User: The target is a Rieske domain-containing protein from Muribaculaceae.

Target sequence: MKAKFIGTAIALAICGMLNSCETVDDDRIPYNGVYIDLGNLSYWQIYGVHYLGDYNRFIKEDRIPSNFHYNVTAETGFGGVLLVTGIDNTPLAYDLSCPVEIKRNIRVQFNPDTRIATCPVCHSEYDVCEFGGSPISGDAKRHRWGLRPYVVVPAIDGGYKIRQR

Starting minibinder: DEEEENARLEAEFTRIFNLFETDGAEAEREAEALLAKYRGSDNPYAQFLYDRLKNYLKGYRKYRRYRRRRRRRRRRSRRSSSRSQ

Here is the predicted structure of the unmutated complex.
Amino acid sequence: MKAKFIGTAIALAICGMLNSCETVDDDRIPYNGVYIDLGNLSYWQIYGVHYLGDYNRFIKEDRIPSNFHYNVTAETGFGGVLLVTGIDNTPLAYDLSCPVEIKRNIRVQFNPDTRIATCPVCHSEYDVCEFGGSPISGDAKRHRWGLRPYVVVPAIDGGYKIRQR
Amino acid sequence: DEEEENARLEAEFTRIFNLFETDGAEAEREAEALLAKYRGSDNPYAQFLYDRLKNYLKGYRKYRRYRRRRRRRRRRSRRSSSRSQ
Repeated sequence: MKAKFIGTAIALAICGMLNSCETVDDDRIPYNGVYIDLGNLSYWQIYGVHYLGDYNRFIKEDRIPSNFHYNVTAETGFGGVLLVTGIDNTPLAYDLSCPVEIKRNIRVQFNPDTRIATCPVCHSEYDVCEFGGSPISGDAKRHRWGLRPYVVVPAIDGGYKIRQR
Repeated sequence: DEEEENARLEAEFTRIFNLFETDGAEAEREAEALLAKYRGSDNPYAQFLYDRLKNYLKGYRKYRRYRRRRRRRRRRSRRSSSRSQ
């Protein structure tokens, strides 16, 4: 009985410690839908991402990127979508909104040379290429607030689709 | 009209992106020429395509340098292994 209770307490403590060590709050940005279809290879060539340091932004209400066709089912989340190439050469996506400011129009800015996304208001920095939008400096780091991540899923026609989780 | 110009721009840049798949050296030369042609354009779509190609070319060059260094290391490793017999 005592060994069984001790084993249970140790297992719960380990799970608690692992959750605490990994706990970045990436759910502060309000939920809006995300659907961006770059499944056609020609669309992916122009609007997608190809090498580390490559990026694009999708903001339906501002018609960004230029000349990009948004159909009625397309949605770009709360502040828009940031698309980048991760360090493993796979595409990654996040909401553009800073989780400190929580405003549709206060968007992180990606630097392709440093590969860091930075909020222009609070100056918090986020690692979008290796650590899933985790905060690395500023108010975001102090509170462990990360960018809201989305998924980038391969399509049959050689491109990708960007969706909410 | 603007739609026709944007279609021509899209085709022009798409050809260069496709050329990188088959002839990287020629694609690099043509990319430089296309960047020079559209640097500072007033057309928002041309500005977008310019920035896209500029970033692509930067990434391509970094990747090419990485691959050449790996090939040199593999060739040296083979020569060292062959000489140690």

Model: Every structure and binding outcome here comes from prediction, not measurement.

User: Judge the N55I + S84F variant: does predicted binding drop?

Model: No, it climbs, making this the best design so far. In binder helix 3, Asn55 only grazes the target, whereas the greasier Ile55 packs against target Asp54 and Tyr55. Binder loop position 84 makes no lasting contact either way, so Ile55 is the likelier cause, though it isn't tested alone.

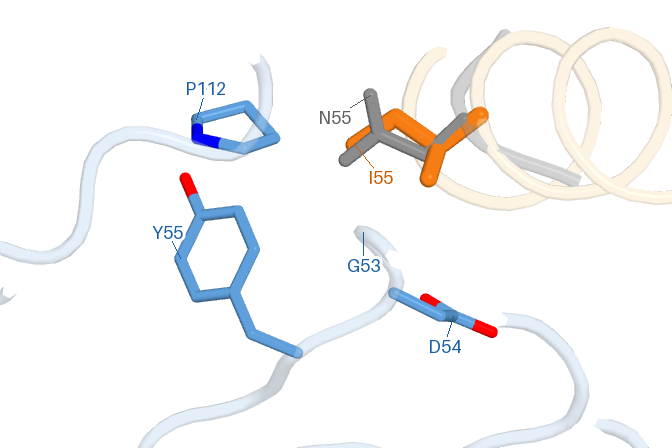
N55I beside target Asp54, Tyr55 and Pro112, with the old side chain gray, the new one orange and target residues blue. These views use one predicted model apiece and draw its polar contacts as dashes; the description keeps to bonds found in a majority of the models.

User: Is predicted binding better after E10Q + F17I, or not?

Model: Not better; about unchanged, so neither is kept. In binder helix 1, Gln10 rests on target Ile46, which Glu10 only brushes, while the smaller Ile17 keeps target Gln45 but loses Ile46. Binder Asn6 also lets go of target Asn67. Gains and losses may cancel.

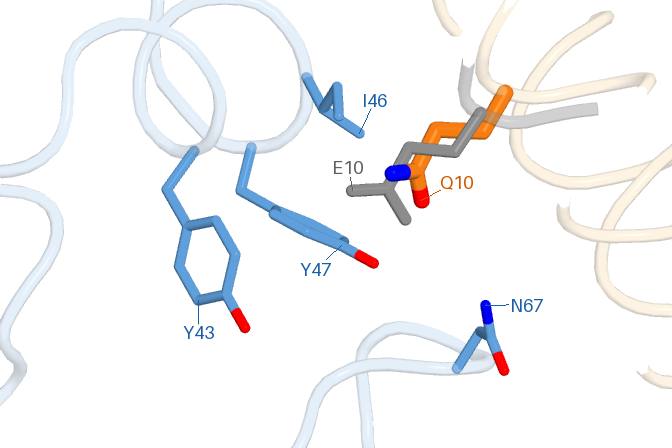
E10Q with target Tyr43, Ile46, Tyr47 and Asn67.

User: In which direction does L49I + G59A push predicted binding?

Model: Steeply downward, so both are dropped. In binder helix 3, Ile49 largely loses leucine's packing on target Ile46, while Ala59's added methyl meets target Tyr51. Hydrogen bonds from binder Asn6 and Tyr45 to target Asn67 and Tyr47 vanish. Either new shape might unseat the helix.

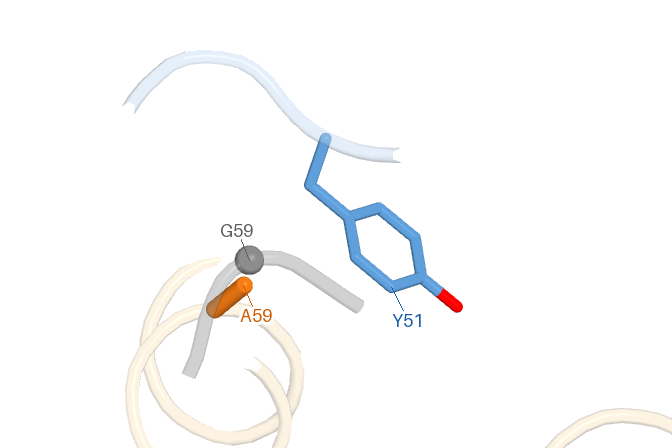
G59A next to target Tyr51.

User: Evaluate F17M + Y45F + Y56I: better binder, worse binder, or equivalent?

Model: A better binder, by prediction, and the new best design so far. Binder Phe45, in helix 3, gives up tyrosine's hydrogen bond to target Tyr47, but packs on Ile46 and Tyr47 as well as Ser66 and Asn67, and gains a backbone hydrogen bond with Ser66. Flexible binder Met17 trades target Ile46 for His50, and binder Ile56 retains target His50 and Tyr51. Shedding the hydroxyl at 45 may let the ring settle closer, but the credit can't be divided.

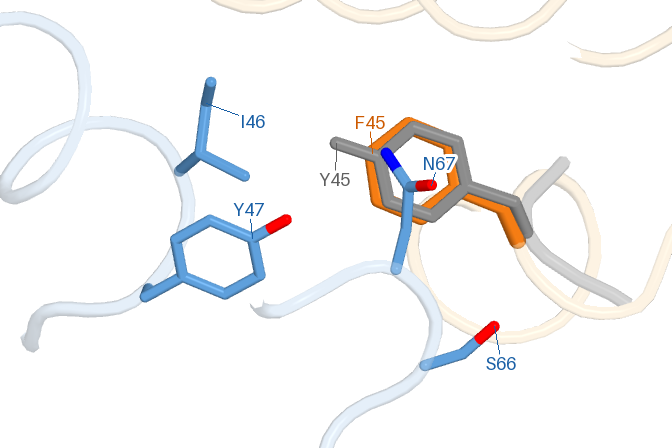
Y45F among target Ile46, Tyr47, Ser66 and Asn67.

User: What's the verdict on F13L + L49K?

Model: Very unfavourable, with much weaker predicted binding, so neither stays. Binder Phe13, in helix 1, normally covers target Gln45 and Ile46, with binder Leu49 just touching Ile46. The variant has no reliable docked arrangement, so I can only suspect that losing a ring and adding a charge spoils this hydrophobic patch.

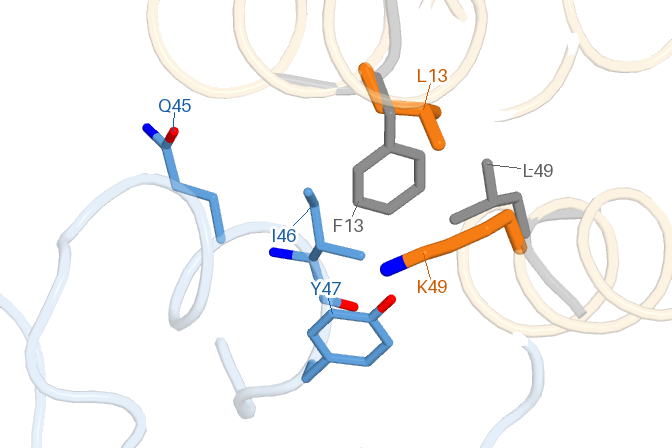
F13L + L49K laid onto the earlier design's pose, near target Gln45, Ile46 and Tyr47.

User: Judge E10P + R52M: does predicted binding drop?

Model: Yes, sharply; the complex can't be placed with confidence, and both are discarded. Binder Arg52, in helix 3, hydrogen-bonds to the backbone of target Ile46, Gly48 and Tyr55 and forms a salt bridge with Asp54. Methionine's side chain can do neither job. Proline also removes binder Glu10's hydrogen bond to target Asn67 and may distort helix 1.

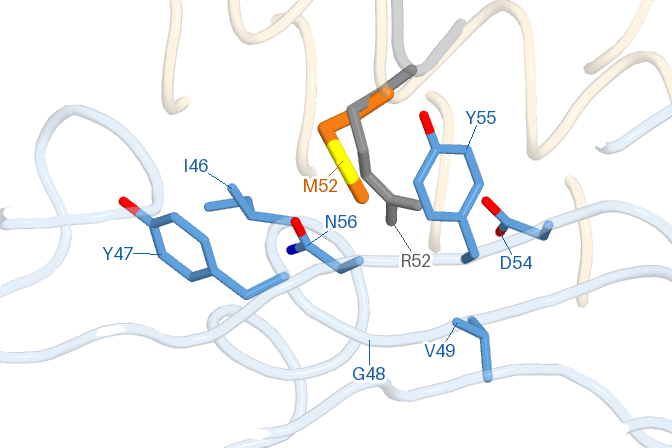
R52M laid onto the earlier design's pose, near target Ile46, Gly48, Asp54 and Tyr55.

User: Is predicted binding better after R52K + R73G?

Model: No, it's about the same, so the design stands. Binder Lys52 keeps the salt bridge to target Asp54 and the backbone bonds to Gly48 and Tyr55, merely packing on Ile46. Another long, positive side chain apparently suffices. Binder position 73, further along helix 3, stays off the interface.

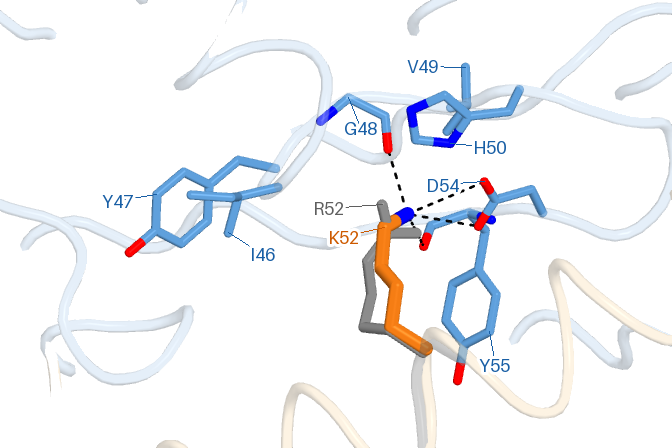
R52K with target Ile46, Gly48, Asp54 and Tyr55.

User: Which way does R52K + S81A push predicted binding?

Model: Nowhere; it stays put, and neither is adopted. Binder Lys52 repeats those contacts, and binder loop position 81 holds none before or after, strengthening the case that lysine can replace arginine.

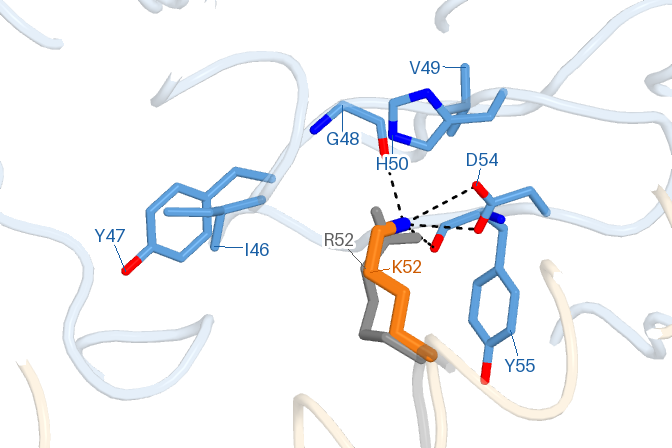
R52K beside target Gly48, Asp54 and Tyr55.

User: Evaluate N18H + F45Y + Y60L: better, worse, or equivalent?

Model: A far worse binder in the prediction, so all are rejected. Binder His18, in helix 1, loses asparagine's hydrogen bond to target Gln45. With its hydroxyl restored, binder Tyr45 packs only on target Asn67, losing Ile46, Tyr47 and Ser66. Binder Leu60, in helix 3, still meets target Tyr51, but binder Tyr63 no longer does. This fits a preference for phenylalanine at 45 without isolating it.

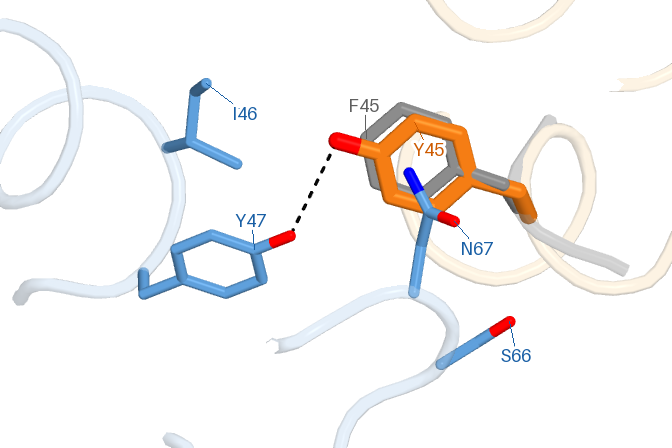
F45Y with target Ile46, Tyr47, Ser66 and Asn67.

User: What's the verdict on R52N + K58R?

Model: Strongly unfavourable: predicted binding falls, no credible complex emerges, and neither is retained. Binder Asn52 is probably too short to reach arginine's partners. In helix 3, binder Arg58 keeps the charge that Lys58 uses to pair with target Asp113, making it the lesser suspect.

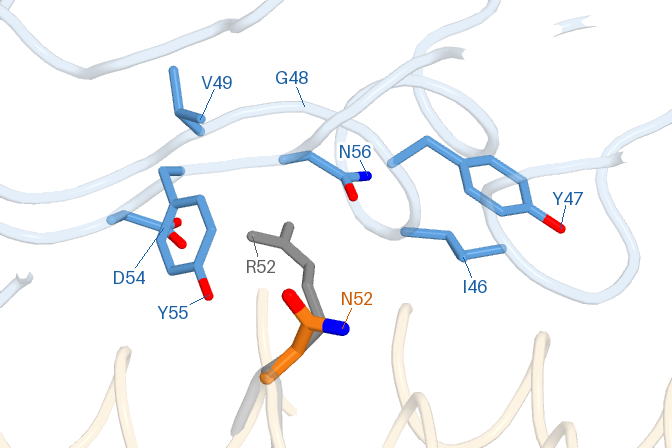
R52N laid onto the earlier design's pose, near target Ile46, Gly48, Asp54 and Tyr55.

User: Judge F48Y + S80R: does predicted binding drop?

Model: No, it holds steady, and the design is unchanged. In helix 3, binder Phe48 nestles against target Tyr47, Asn56, Pro65 and Ser66. Tyr48 keeps Tyr47 and Pro65 and hydrogen-bonds to Asn56 and the Ile46 backbone, perhaps offsetting lost packing. Binder position 80 makes no steady contact.

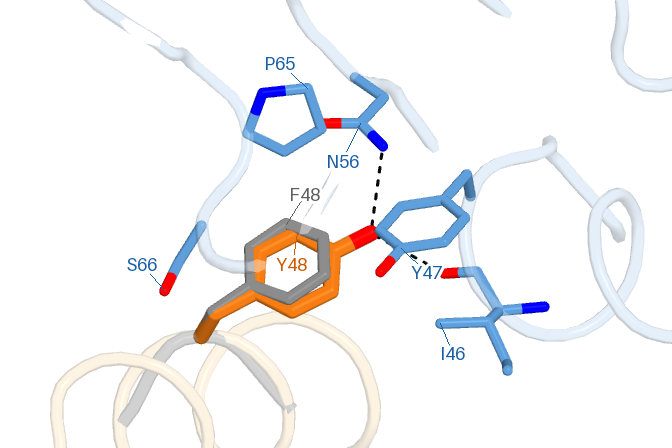
F48Y among target Ile46, Tyr47, Asn56, Pro65 and Ser66.

User: Is predicted binding better after F45A + F48I + I56T?

Model: No, it's far worse, without a trustworthy binding arrangement, so none carries forward. The binder loses both rings around target Tyr47 and Ser66, and its contact with target His50 and Tyr51 passes to a smaller, polar threonine. Too much hydrophobic surface is probably gone.

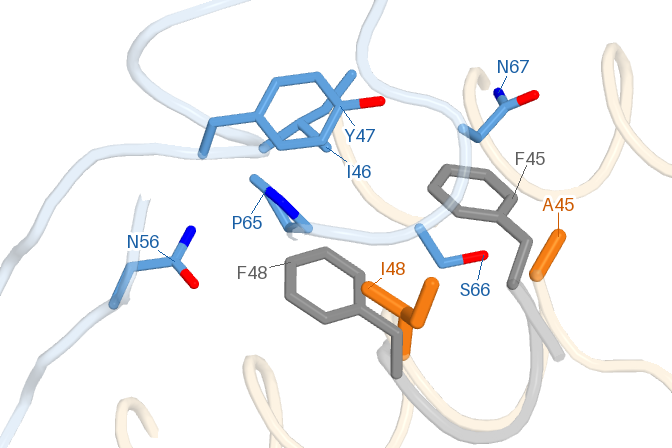
F48I + F45A laid onto the earlier design's pose, near target Tyr47, Pro65, Ser66 and Asn67.

User: In which direction does T14L + R52H move predicted binding?

Model: Essentially nowhere, so both are left out. In helix 1, binder Leu14 covers target Ser42, Gln45 and Ile46 as threonine does. Binder His52 loses the bond to target Tyr55, but hydrogen-bonds to Asp54 and the Ile46 and Gly48 backbone, and packs on Tyr47. Reaching these polar groups may matter more than a full charge.

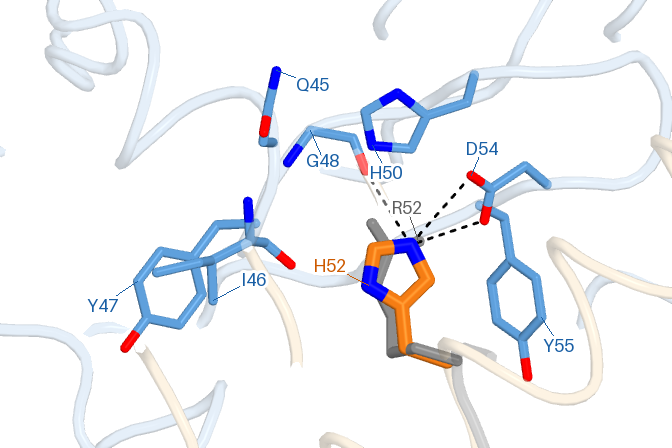
R52H with target Ile46, Tyr47, Gly48 and Asp54.

User: Evaluate F48Y + K58L: better, worse, or equivalent?

Model: Equivalent, as modelled, and neither is taken up. Binder Tyr48 makes the same hydrogen bonds as before, while binder Leu58 abandons the salt bridge to target Asp113. Since the other Tyr48 variant is also neutral, that bridge looks dispensable.

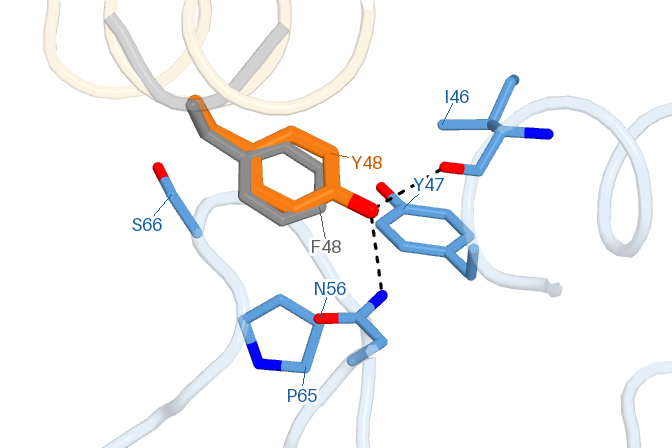
F48Y beside target Ile46, Tyr47, Asn56 and Pro65.

User: What's the verdict on N18Y + I55V?

Model: Neutral: predicted binding is about level, so the design stays. Binder Tyr18 loses the hydrogen bond to target Gln45, suggesting it is optional. The shorter binder Val55 keeps target Pro112 but releases Asp54 and Tyr55; binder Ile56 picks up Asp54, possibly compensating.

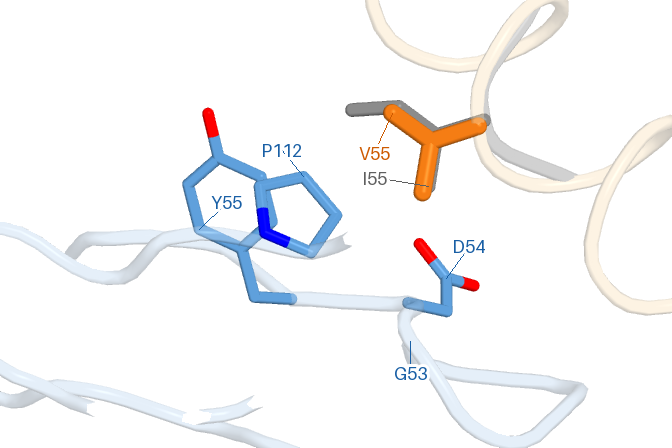
I55V near target Asp54, Tyr55 and Pro112.

User: Judge N18Q + F48I: does predicted binding drop?

Model: Yes, heavily, so both are set aside. Binder Gln18 scarcely reaches target Gln45, but that loss is tolerated with Tyr18. More tellingly, binder Ile48 keeps only target Ser66, losing Tyr47, Asn56 and Pro65, and binder Phe45 slips off Tyr47. The missing ring is the likelier cause.

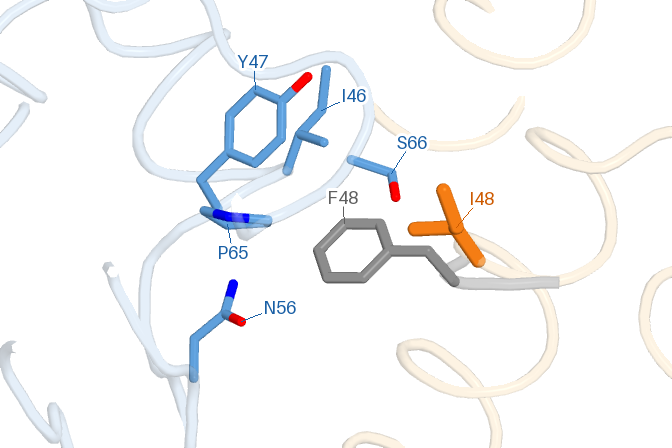
F48I with target Tyr47, Asn56, Pro65 and Ser66.

User: Which design is best overall, and what does this target want?

Model: The one carrying F17M + Y45F + N55I + Y56I + S84F, predicted to bind far better than the start.

Final sequence: DEEEENARLEAEFTRIMNLFETDGAEAEREAEALLAKYRGSDNPFAQFLYDRLKIILKGYRKYRRYRRRRRRRRRRSRRSSSRFQ

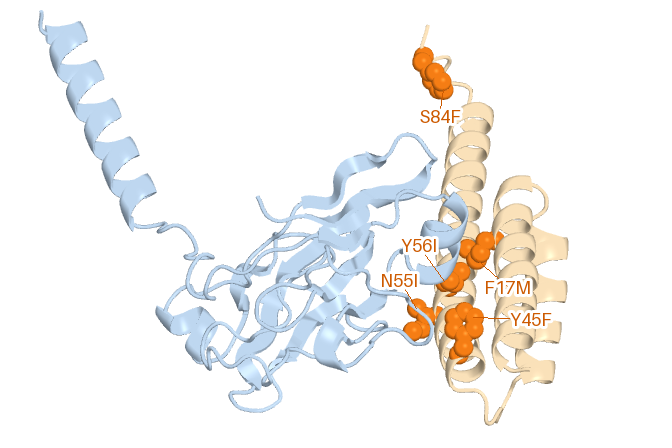
The final complex, with the target pale blue, the binder pale orange and side chains that differ from the start as orange spheres.

The predictions favor two binder rings around target Tyr47, Pro65 and Ser66: phenylalanine at 45, and phenylalanine or tyrosine at 48. Binder position 52 suits a hydrogen-bond donor that reaches target Asp54 and the nearby backbone, whether arginine, lysine or histidine. Hydrophobic binder residues at 55 and 56 cover target Tyr55, Pro112, His50 and Tyr51, while binder Phe13 and Met17 cover the region around target Gln45.

Binder positions 18 and 58 seem more forgiving, and the tail makes no steady contact where tested. Though they are only seen alongside other substitutions, the changes to avoid are removing the rings at binder 13, 45 or 48, methionine or asparagine at 52, replacing Leu49, and proline in helix 1.